Student: The target is phosphoribosyl-ATP pyrophosphatase from the Terrabacteria group: MGIIQELYRVINSRRGQSRPGSYTAYLFEQGEDKILKKVGEEAAEVIIAAKNGEATALTGEIADLIYHLLVLLAWHGLSPSDVRAVLAARRNKNLVDEVNTAHRPQERGMMVDNDSRRSMKNY

The starting nanobody, numbered sequentially along its chain, is: EVQLVESGGGLVQAGGSLRLSCVASGIDVERYLHAWYRQPPGNERDWVATINPLGTSYADSVKGRFTVSRDNAKNTLYLQMNSLEPEDTATYYCWDQNSRIWGQGTLVTVSS

Predicted starting complex, target first:
Amino acid sequence: MGIIQELYRVINSRRGQSRPGSYTAYLFEQGEDKILKKVGEEAAEVIIAAKNGEATALTGEIADLIYHLLVLLAWHGLSPSDVRAVLAARRNKNLVDEVNTAHRPQERGMMVDNDSRRSMKNY
Amino acid sequence: EVQLVESGGGLVQAGGSLRLSCVASGIDVERYLHAWYRQPPGNERDWVATINPLGTSYADSVKGRFTVSRDNAKNTLYLQMNSLEPEDTATYYCWDQNSRIWGQGTLVTVSS
């Protein structure tokens, strides 16, 4: 939250800057194809780290992927808030669906049926 | 020739408004990412706002007060600055990502 927005601001400040030693400035200098390549590479590293079962490596690779996704957002003039809005809209739809389901008559719990058809739900 | 020319800067009282313009030549303002930056006296150039075909984004310090827009017919970008504060004093630059060029800047001074 706070760190994501702070990183996003810094990333945007690196656009168009000649800044020795700045990896972000280098990414913007190289352009979209380089940024996209890094997103793909970091996603692959996440997969590898997960399969290797090393928790510290996995969180590191996820952080690297998130960072490059932020650069990609900045490249396209999109923001972390745009992503949050999509996620929030999906969550709100699920909550509405859950309320509507709860308002409907509930499925009866698993009852012993003499004709004996077990419900897949466990009551 | 590829060129960006900012204008509309000047001296304004705190709480006032200004609209900056960035006229583009040889650059298509409709198609690619463009941005506004500012450089306060004695400080580094800092990001203000971005516009592209997908949308707009703003630095937290200007959100709700500044609006970036474009007029494709005039090939011009705008920065509407409302509720100006002395901390908004800076030289304002526009940037085109496709050609990777800056304008020469326009000075905004906000007095208290």

Tutor: All the structures and binding effects here come from computation, and none from measurement.

Student: If the R100Q variant were built, would it beat the starting design at binding the target?

Tutor: Probably not; it is predicted to fall short. The binder's Arg100, in CDR3, hydrogen bonds to the backbone of target Glu29. With glutamine, the complex has no reliable modelled arrangement. The shorter, neutral side chain may be a poor partner for that backbone. The starting design remains the reference, our best so far.

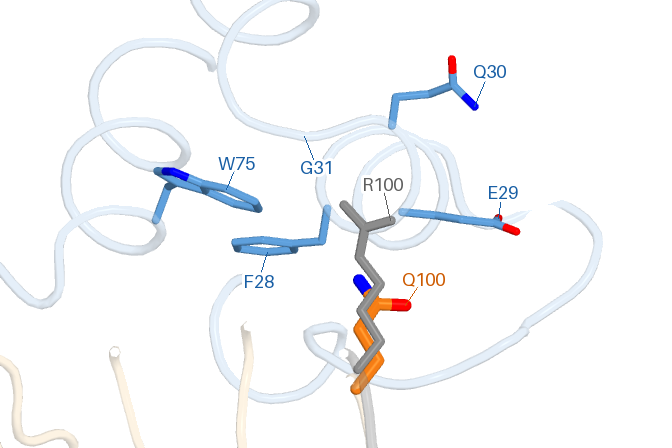
R100Q near target Phe28, Glu29 and Trp75, with the old side chain gray, the new one orange and target residues blue. Here and below, any dashes link polar atoms that lie close in one sampled model; the text goes by what most predictions agree on, which may be fewer bonds.

Student: Would you estimate that S57N improves, impairs or maintains binding?

Tutor: It likely improves it. Ser57, in the binder's CDR2, only grazes target Tyr8, Gly77 and Ser79. Asn57 forms a hydrogen bond to the backbone of Gly77, so the longer amide appears to bridge a gap that serine leaves open. This variant becomes the reference.

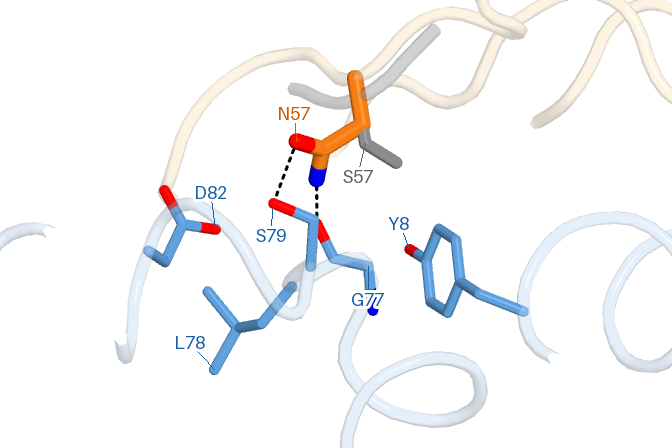
S57N near target Tyr8, Gly77 and Ser79.

Student: Do L33Q, T50Q and W95Q together hurt or help?

Tutor: They are predicted to hurt badly. In the reference, CDR1's Leu33 rests against target Arg15, CDR3's Trp95 lies against Arg15 and Gly16, and CDR2's Thr50 brushes Asn12, Arg15 and Gly77. The variant finds no convincing placement. Losing nonpolar surface around Arg15 could explain that, but no single substitution can be blamed.

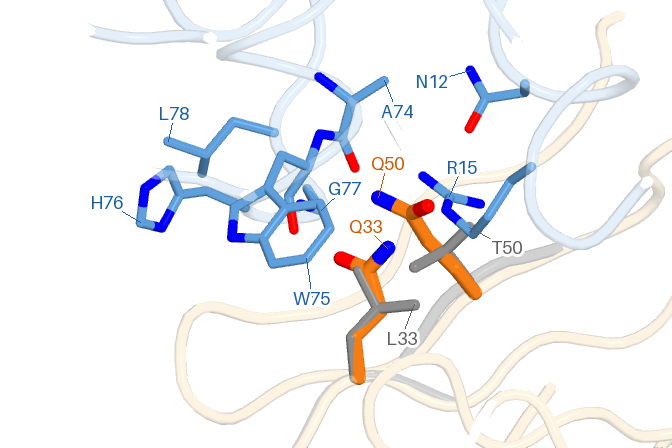
L33Q and T50Q laid onto the earlier design's pose, near target Asn12, Arg15 and Gly77.

Student: Where does L33V belong: stronger binder, weaker binder or no change?

Tutor: Weaker binder, by prediction. Valine gives up leucine's contact with target Arg15 and sits against His76 and Gly77. The binder's Thr50 settles onto Gly77 too, while its framework Tyr37 stops packing against target Ser13. In this setting the gains apparently don't cover the losses, so the reference keeps Leu33.

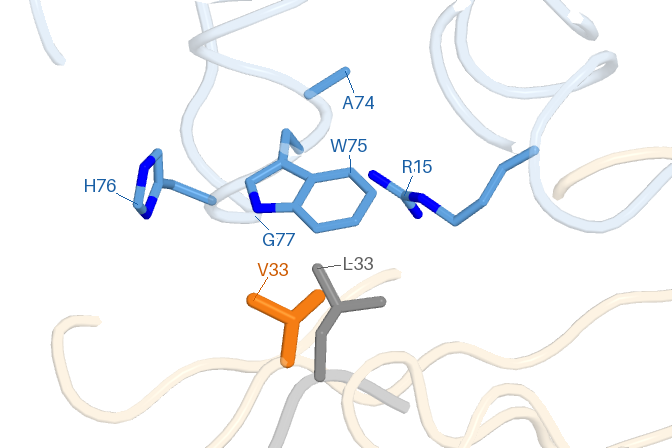
L33V near target Arg15, His76 and Gly77.

Student: What does Y32D do to binding?

Tutor: Nothing notable; predicted binding holds steady. Neither tyrosine nor aspartate at this CDR1 position makes lasting contact with the target, which may be why such a different side chain is tolerated. Neighboring Leu33 loses its packing on target Arg15 without evident cost. The reference is unchanged.

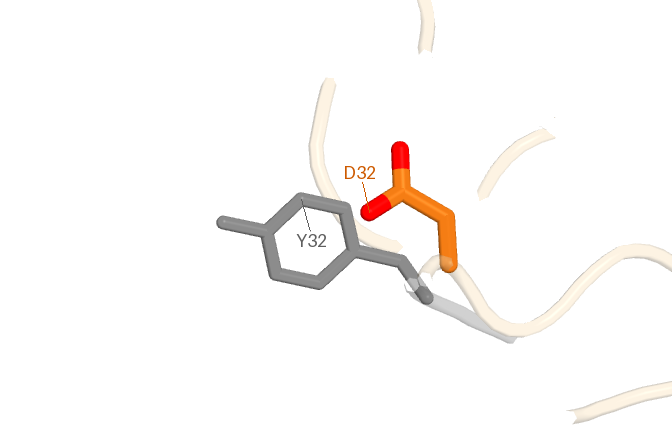
Y32D, with no target residue close enough to be drawn.

Student: I only have budget for variants that improve binding. Does R31G with L33V and R100K qualify?

Tutor: It doesn't; predicted binding drops sharply. The binder's Arg31, in CDR1, has no stable target contact, but Leu33 meets target Arg15 and Arg100 bonds to Glu29. With no trustworthy model of the new complex, the cause is unclear. L33V is already unfavorable alone, and the other substitutions may add to that.

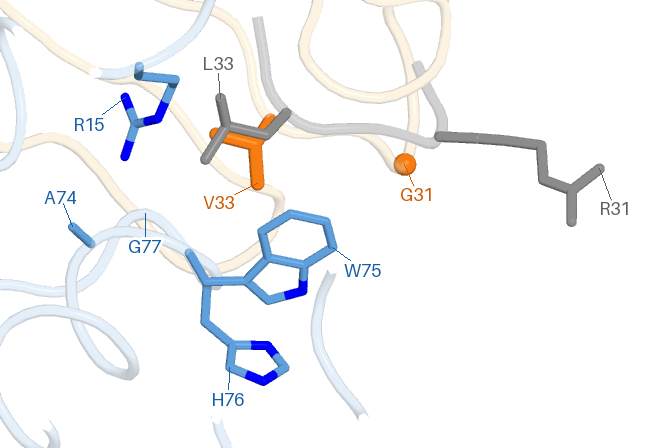
L33V and R31G, with target Arg15, His76 and Gly77.

Student: Would a T50Y variant beat the reference?

Tutor: Probably not; it is expected to fall far short. The binder's Thr50 lightly touches target Asn12, Arg15 and Gly77, whereas the tyrosine variant has no dependable docked position. Light contact need not mean spare room, and an aromatic ring may be too bulky here.

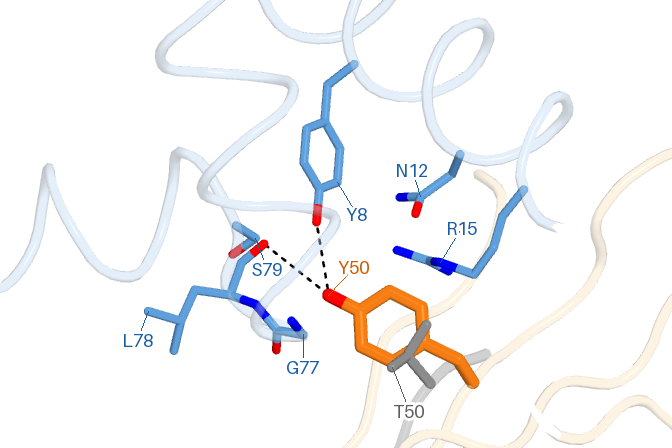
T50Y near target Asn12, Arg15 and Gly77.

Student: What is your estimate for L33Q, N52K and R100K combined?

Tutor: They likely impair binding severely. They replace the binder's Leu33, which packs against target Arg15, along with CDR2's Asn52 and CDR3's Arg100, which bond to the backbones of His76 and Glu29. No clear binding arrangement emerges. Disturbing these separate footholds at once may be too much, though their shares can't be separated.

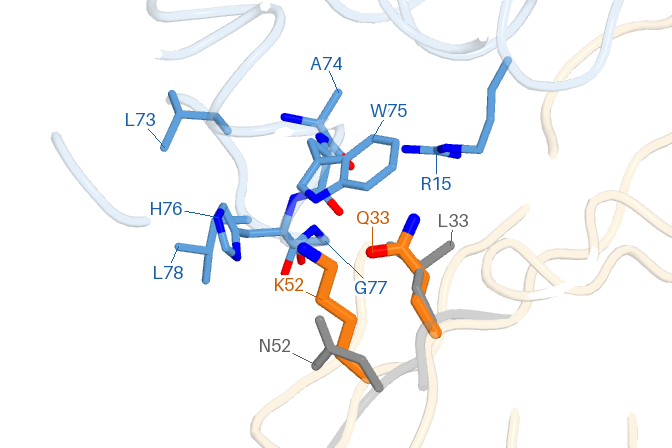
N52K and L33Q laid onto the earlier design's pose, near target Arg15, His76 and Gly77.

Student: Does R100G hurt or help?

Tutor: It hurts, according to the prediction. Glycine has no side chain to reach target Glu29 and makes no persistent contact. The binder's Tyr37 and Gln97 also lose their hydrogen bonds to target Arg15, and Tyr37 its packing on Ser13. That suggests Arg100 helps hold the wider interface in position.

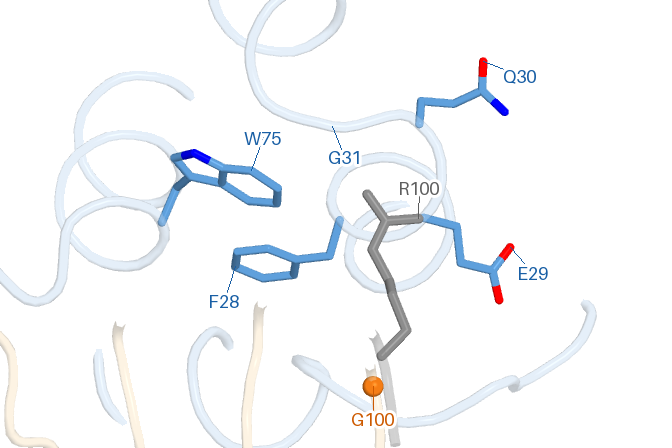
R100G near target Phe28, Glu29 and Trp75.

Student: How would you sort Q97T: stronger, weaker or no change?

Tutor: A much weaker binder, as computed. Gln97, in the binder's CDR3, hydrogen bonds to target Arg15 and to the backbone of Trp75, and also lies against Trp75. With threonine, the binder can't be placed with confidence. Threonine is polar too, but probably too short to span those partners.

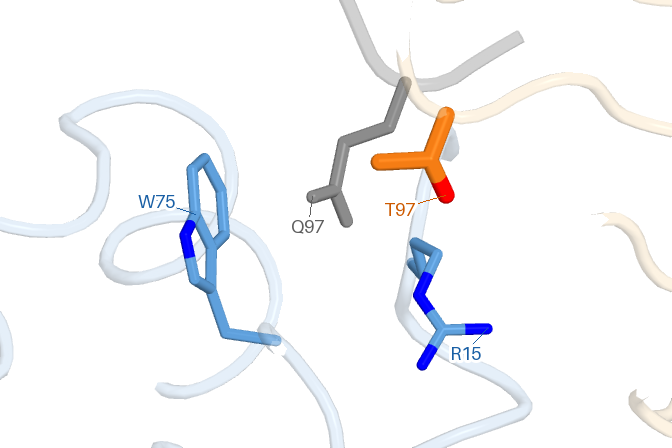
Q97T near target Arg15 and Trp75.

Student: What does N57Y do?

Tutor: It greatly weakens predicted binding. The amide that bonds to the backbone of target Gly77 is gone, and the modelled complex becomes uncertain. A large ring presumably can't put a bonding group in the same spot and may crowd the target's loop. Asn57 stays.

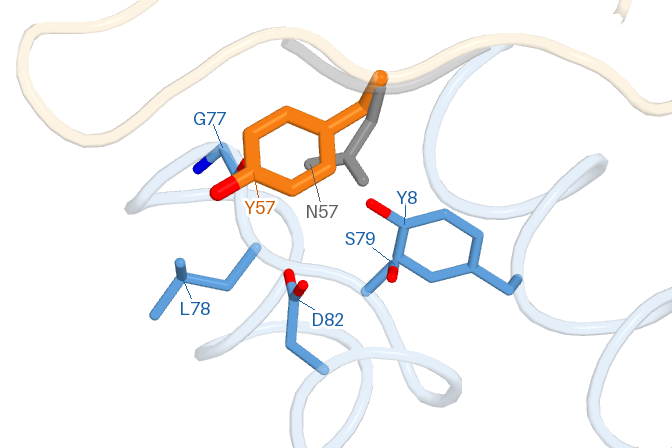
N57Y laid onto the earlier design's pose, near target Tyr8, Gly77 and Ser79.

Student: Does R100S qualify for my budget?

Tutor: It doesn't; predicted binding goes down. Serine loses the bond to target Glu29 and finds no lasting replacement, while the binder's Leu33 and Gln97 lose their hold on target Arg15. Glutamine, glycine and serine all fall short, suggesting that this position needs arginine's reach, its charged tip or both.

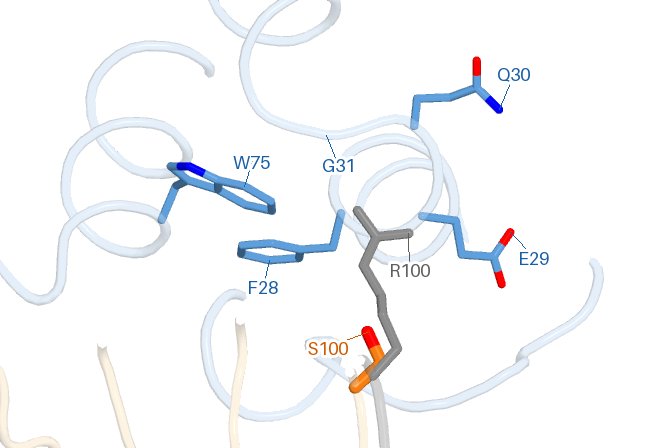
R100S near target Phe28, Glu29 and Trp75.

Student: If G55V were built, would it outdo the reference?

Tutor: Most likely, yes. Gly55, in the binder's CDR2, has no regular target contact, and valine only skims target Gly77, Leu78 and Asp82. The gains appear elsewhere: the binder's Leu33 now packs on Gly77, while Asn57 packs on Ser79 and hydrogen bonds to Asp82. Valine may restrict the flexible CDR2 loop to a better-fitting shape. This is the new reference, carrying S57N and G55V.

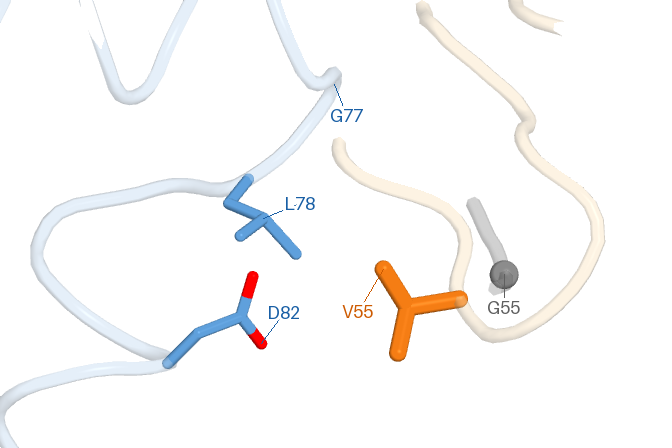
G55V near target Gly77, Leu78 and Asp82.

Student: Does N52G improve, impair or maintain binding?

Tutor: It likely impairs it a great deal. Glycine loses asparagine's bond to the backbone of target His76. The binder's Val55 gains packing on Gly77 and Asn57 a bond to Tyr8, but Leu33 comes away from Arg15 and Gly77, and Tyr37 no longer packs on Asn12. Asn52 seems to set how the binder sits.

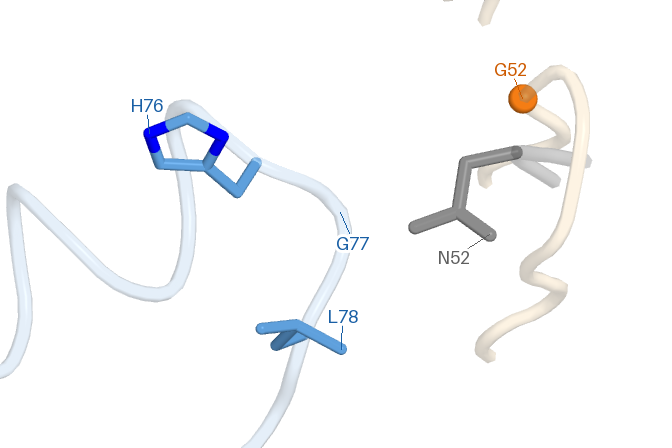
N52G near target His76, Gly77 and Leu78.

Student: And does N52L hurt or help?

Tutor: It is predicted to hurt heavily. Leucine rests against target His76 and Gly77, but its side chain can't hydrogen bond. The binder's Asn57 also loses bonds to Ser79 and Asp82, and Leu33 its packing on Gly77. Taken with glycine, this suggests that the backbone bond matters more than filling the space.

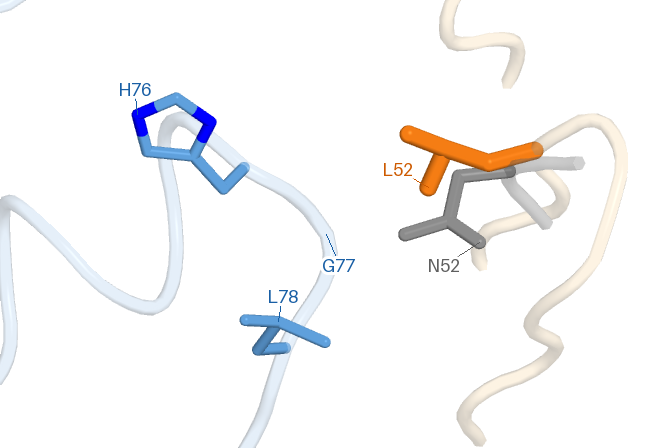
N52L near target His76, Gly77 and Leu78.

Student: Which bin does Q97W go in?

Tutor: Far weaker binder, in the prediction. Glutamine's links to target Arg15 and Trp75 give way to a complex with no settled geometry. Since both threonine and tryptophan fare poorly, the site probably wants a slender side chain of glutamine's length that can both donate and accept hydrogen bonds.

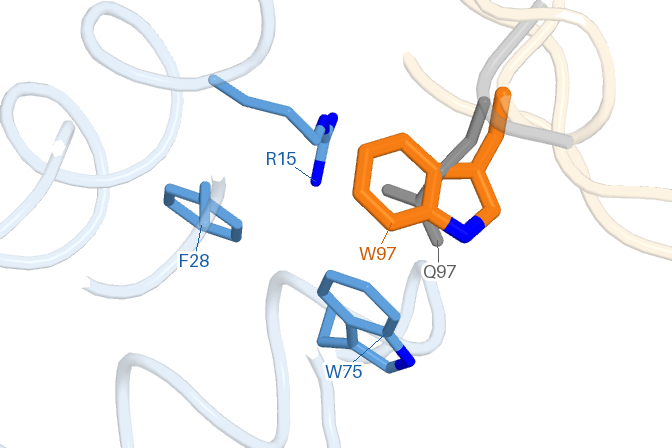
Q97W near target Arg15, Phe28 and Trp75.

Student: What do V29L, E30K and L33V together do to binding?

Tutor: They strengthen predicted binding. Binder positions 29 and 30, in CDR1, make no sustained target contact before or after. Val33 keeps the packing on target His76 and Gly77 but drops Arg15, and the binder's Thr50 gains packing on Gly77. The contacts don't really explain the improvement, since L33V alone is unfavorable in the earlier reference. Its new companions or the presence of Val55 could make the difference. All three substitutions carry forward.

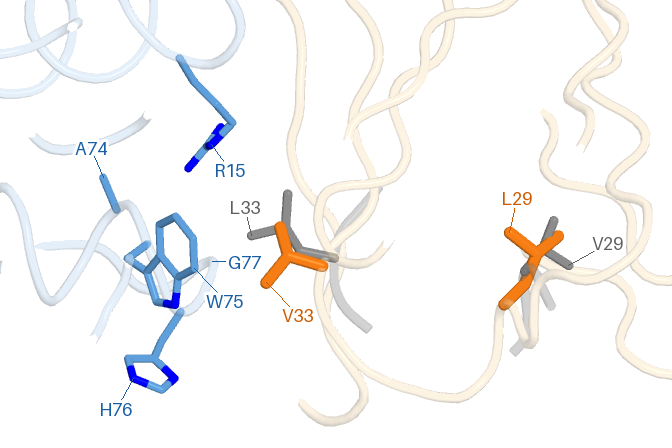
L33V and V29L, with target Arg15, His76 and Gly77.

Student: Which design is best overall?

Tutor: That last variant, which carries V29L, E30K, L33V, G55V and S57N. It has a confidently modelled interface and is predicted to bind far better than the start. Its sequence is: EVQLVESGGGLVQAGGSLRLSCVASGIDLKRYVHAWYRQPPGNERDWVATINPLVTNYADSVKGRFTVSRDNAKNTLYLQMNSLEPEDTATYYCWDQNSRIWGQGTLVTVSS

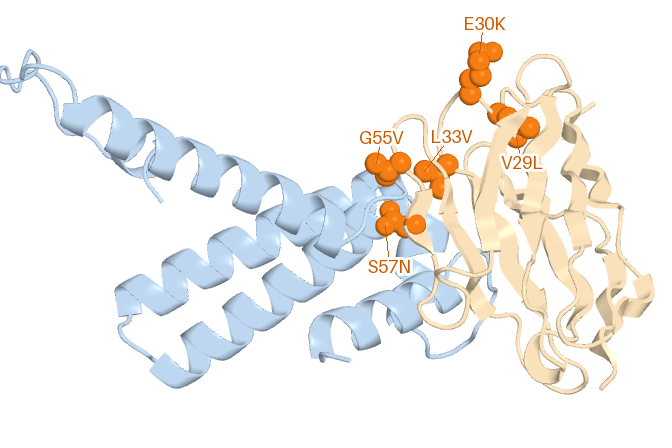
The final complex, with the target pale blue, the binder pale orange and side chains that differ from the start as orange spheres.

Student: So what does this target want from a binder?

Tutor: The predictions favor well-placed polar side chains that bond to its exposed backbone: the binder's Asn52 to target His76, Asn57 to Gly77, Gln97 to Trp75 and Arg100 to Glu29. Gln97 also engages Arg15, and Asn57 reaches Ser79 and Asp82. Near Gly77 they favor compact side chains, with valine at binder position 55 and threonine at 50. Valine at 33 is favored only in the final combination.

The binder's aromatic residues supply further contact: Tyr37 with target Asn12 and Arg15, Trp47 with Tyr8 and Asn12, Trp95 with Arg15 and Gly16, and Trp102 with Gly16. Its acidic Glu44 and Asp46 form salt bridges with target Arg19 and Arg9. None of these is varied alone, so their importance is inferred from the models.

The predictions argue against large rings at binder positions 50, 57 and 97, shorter side chains at 97 and 100, and giving up the amide at 52, even for a residue that packs.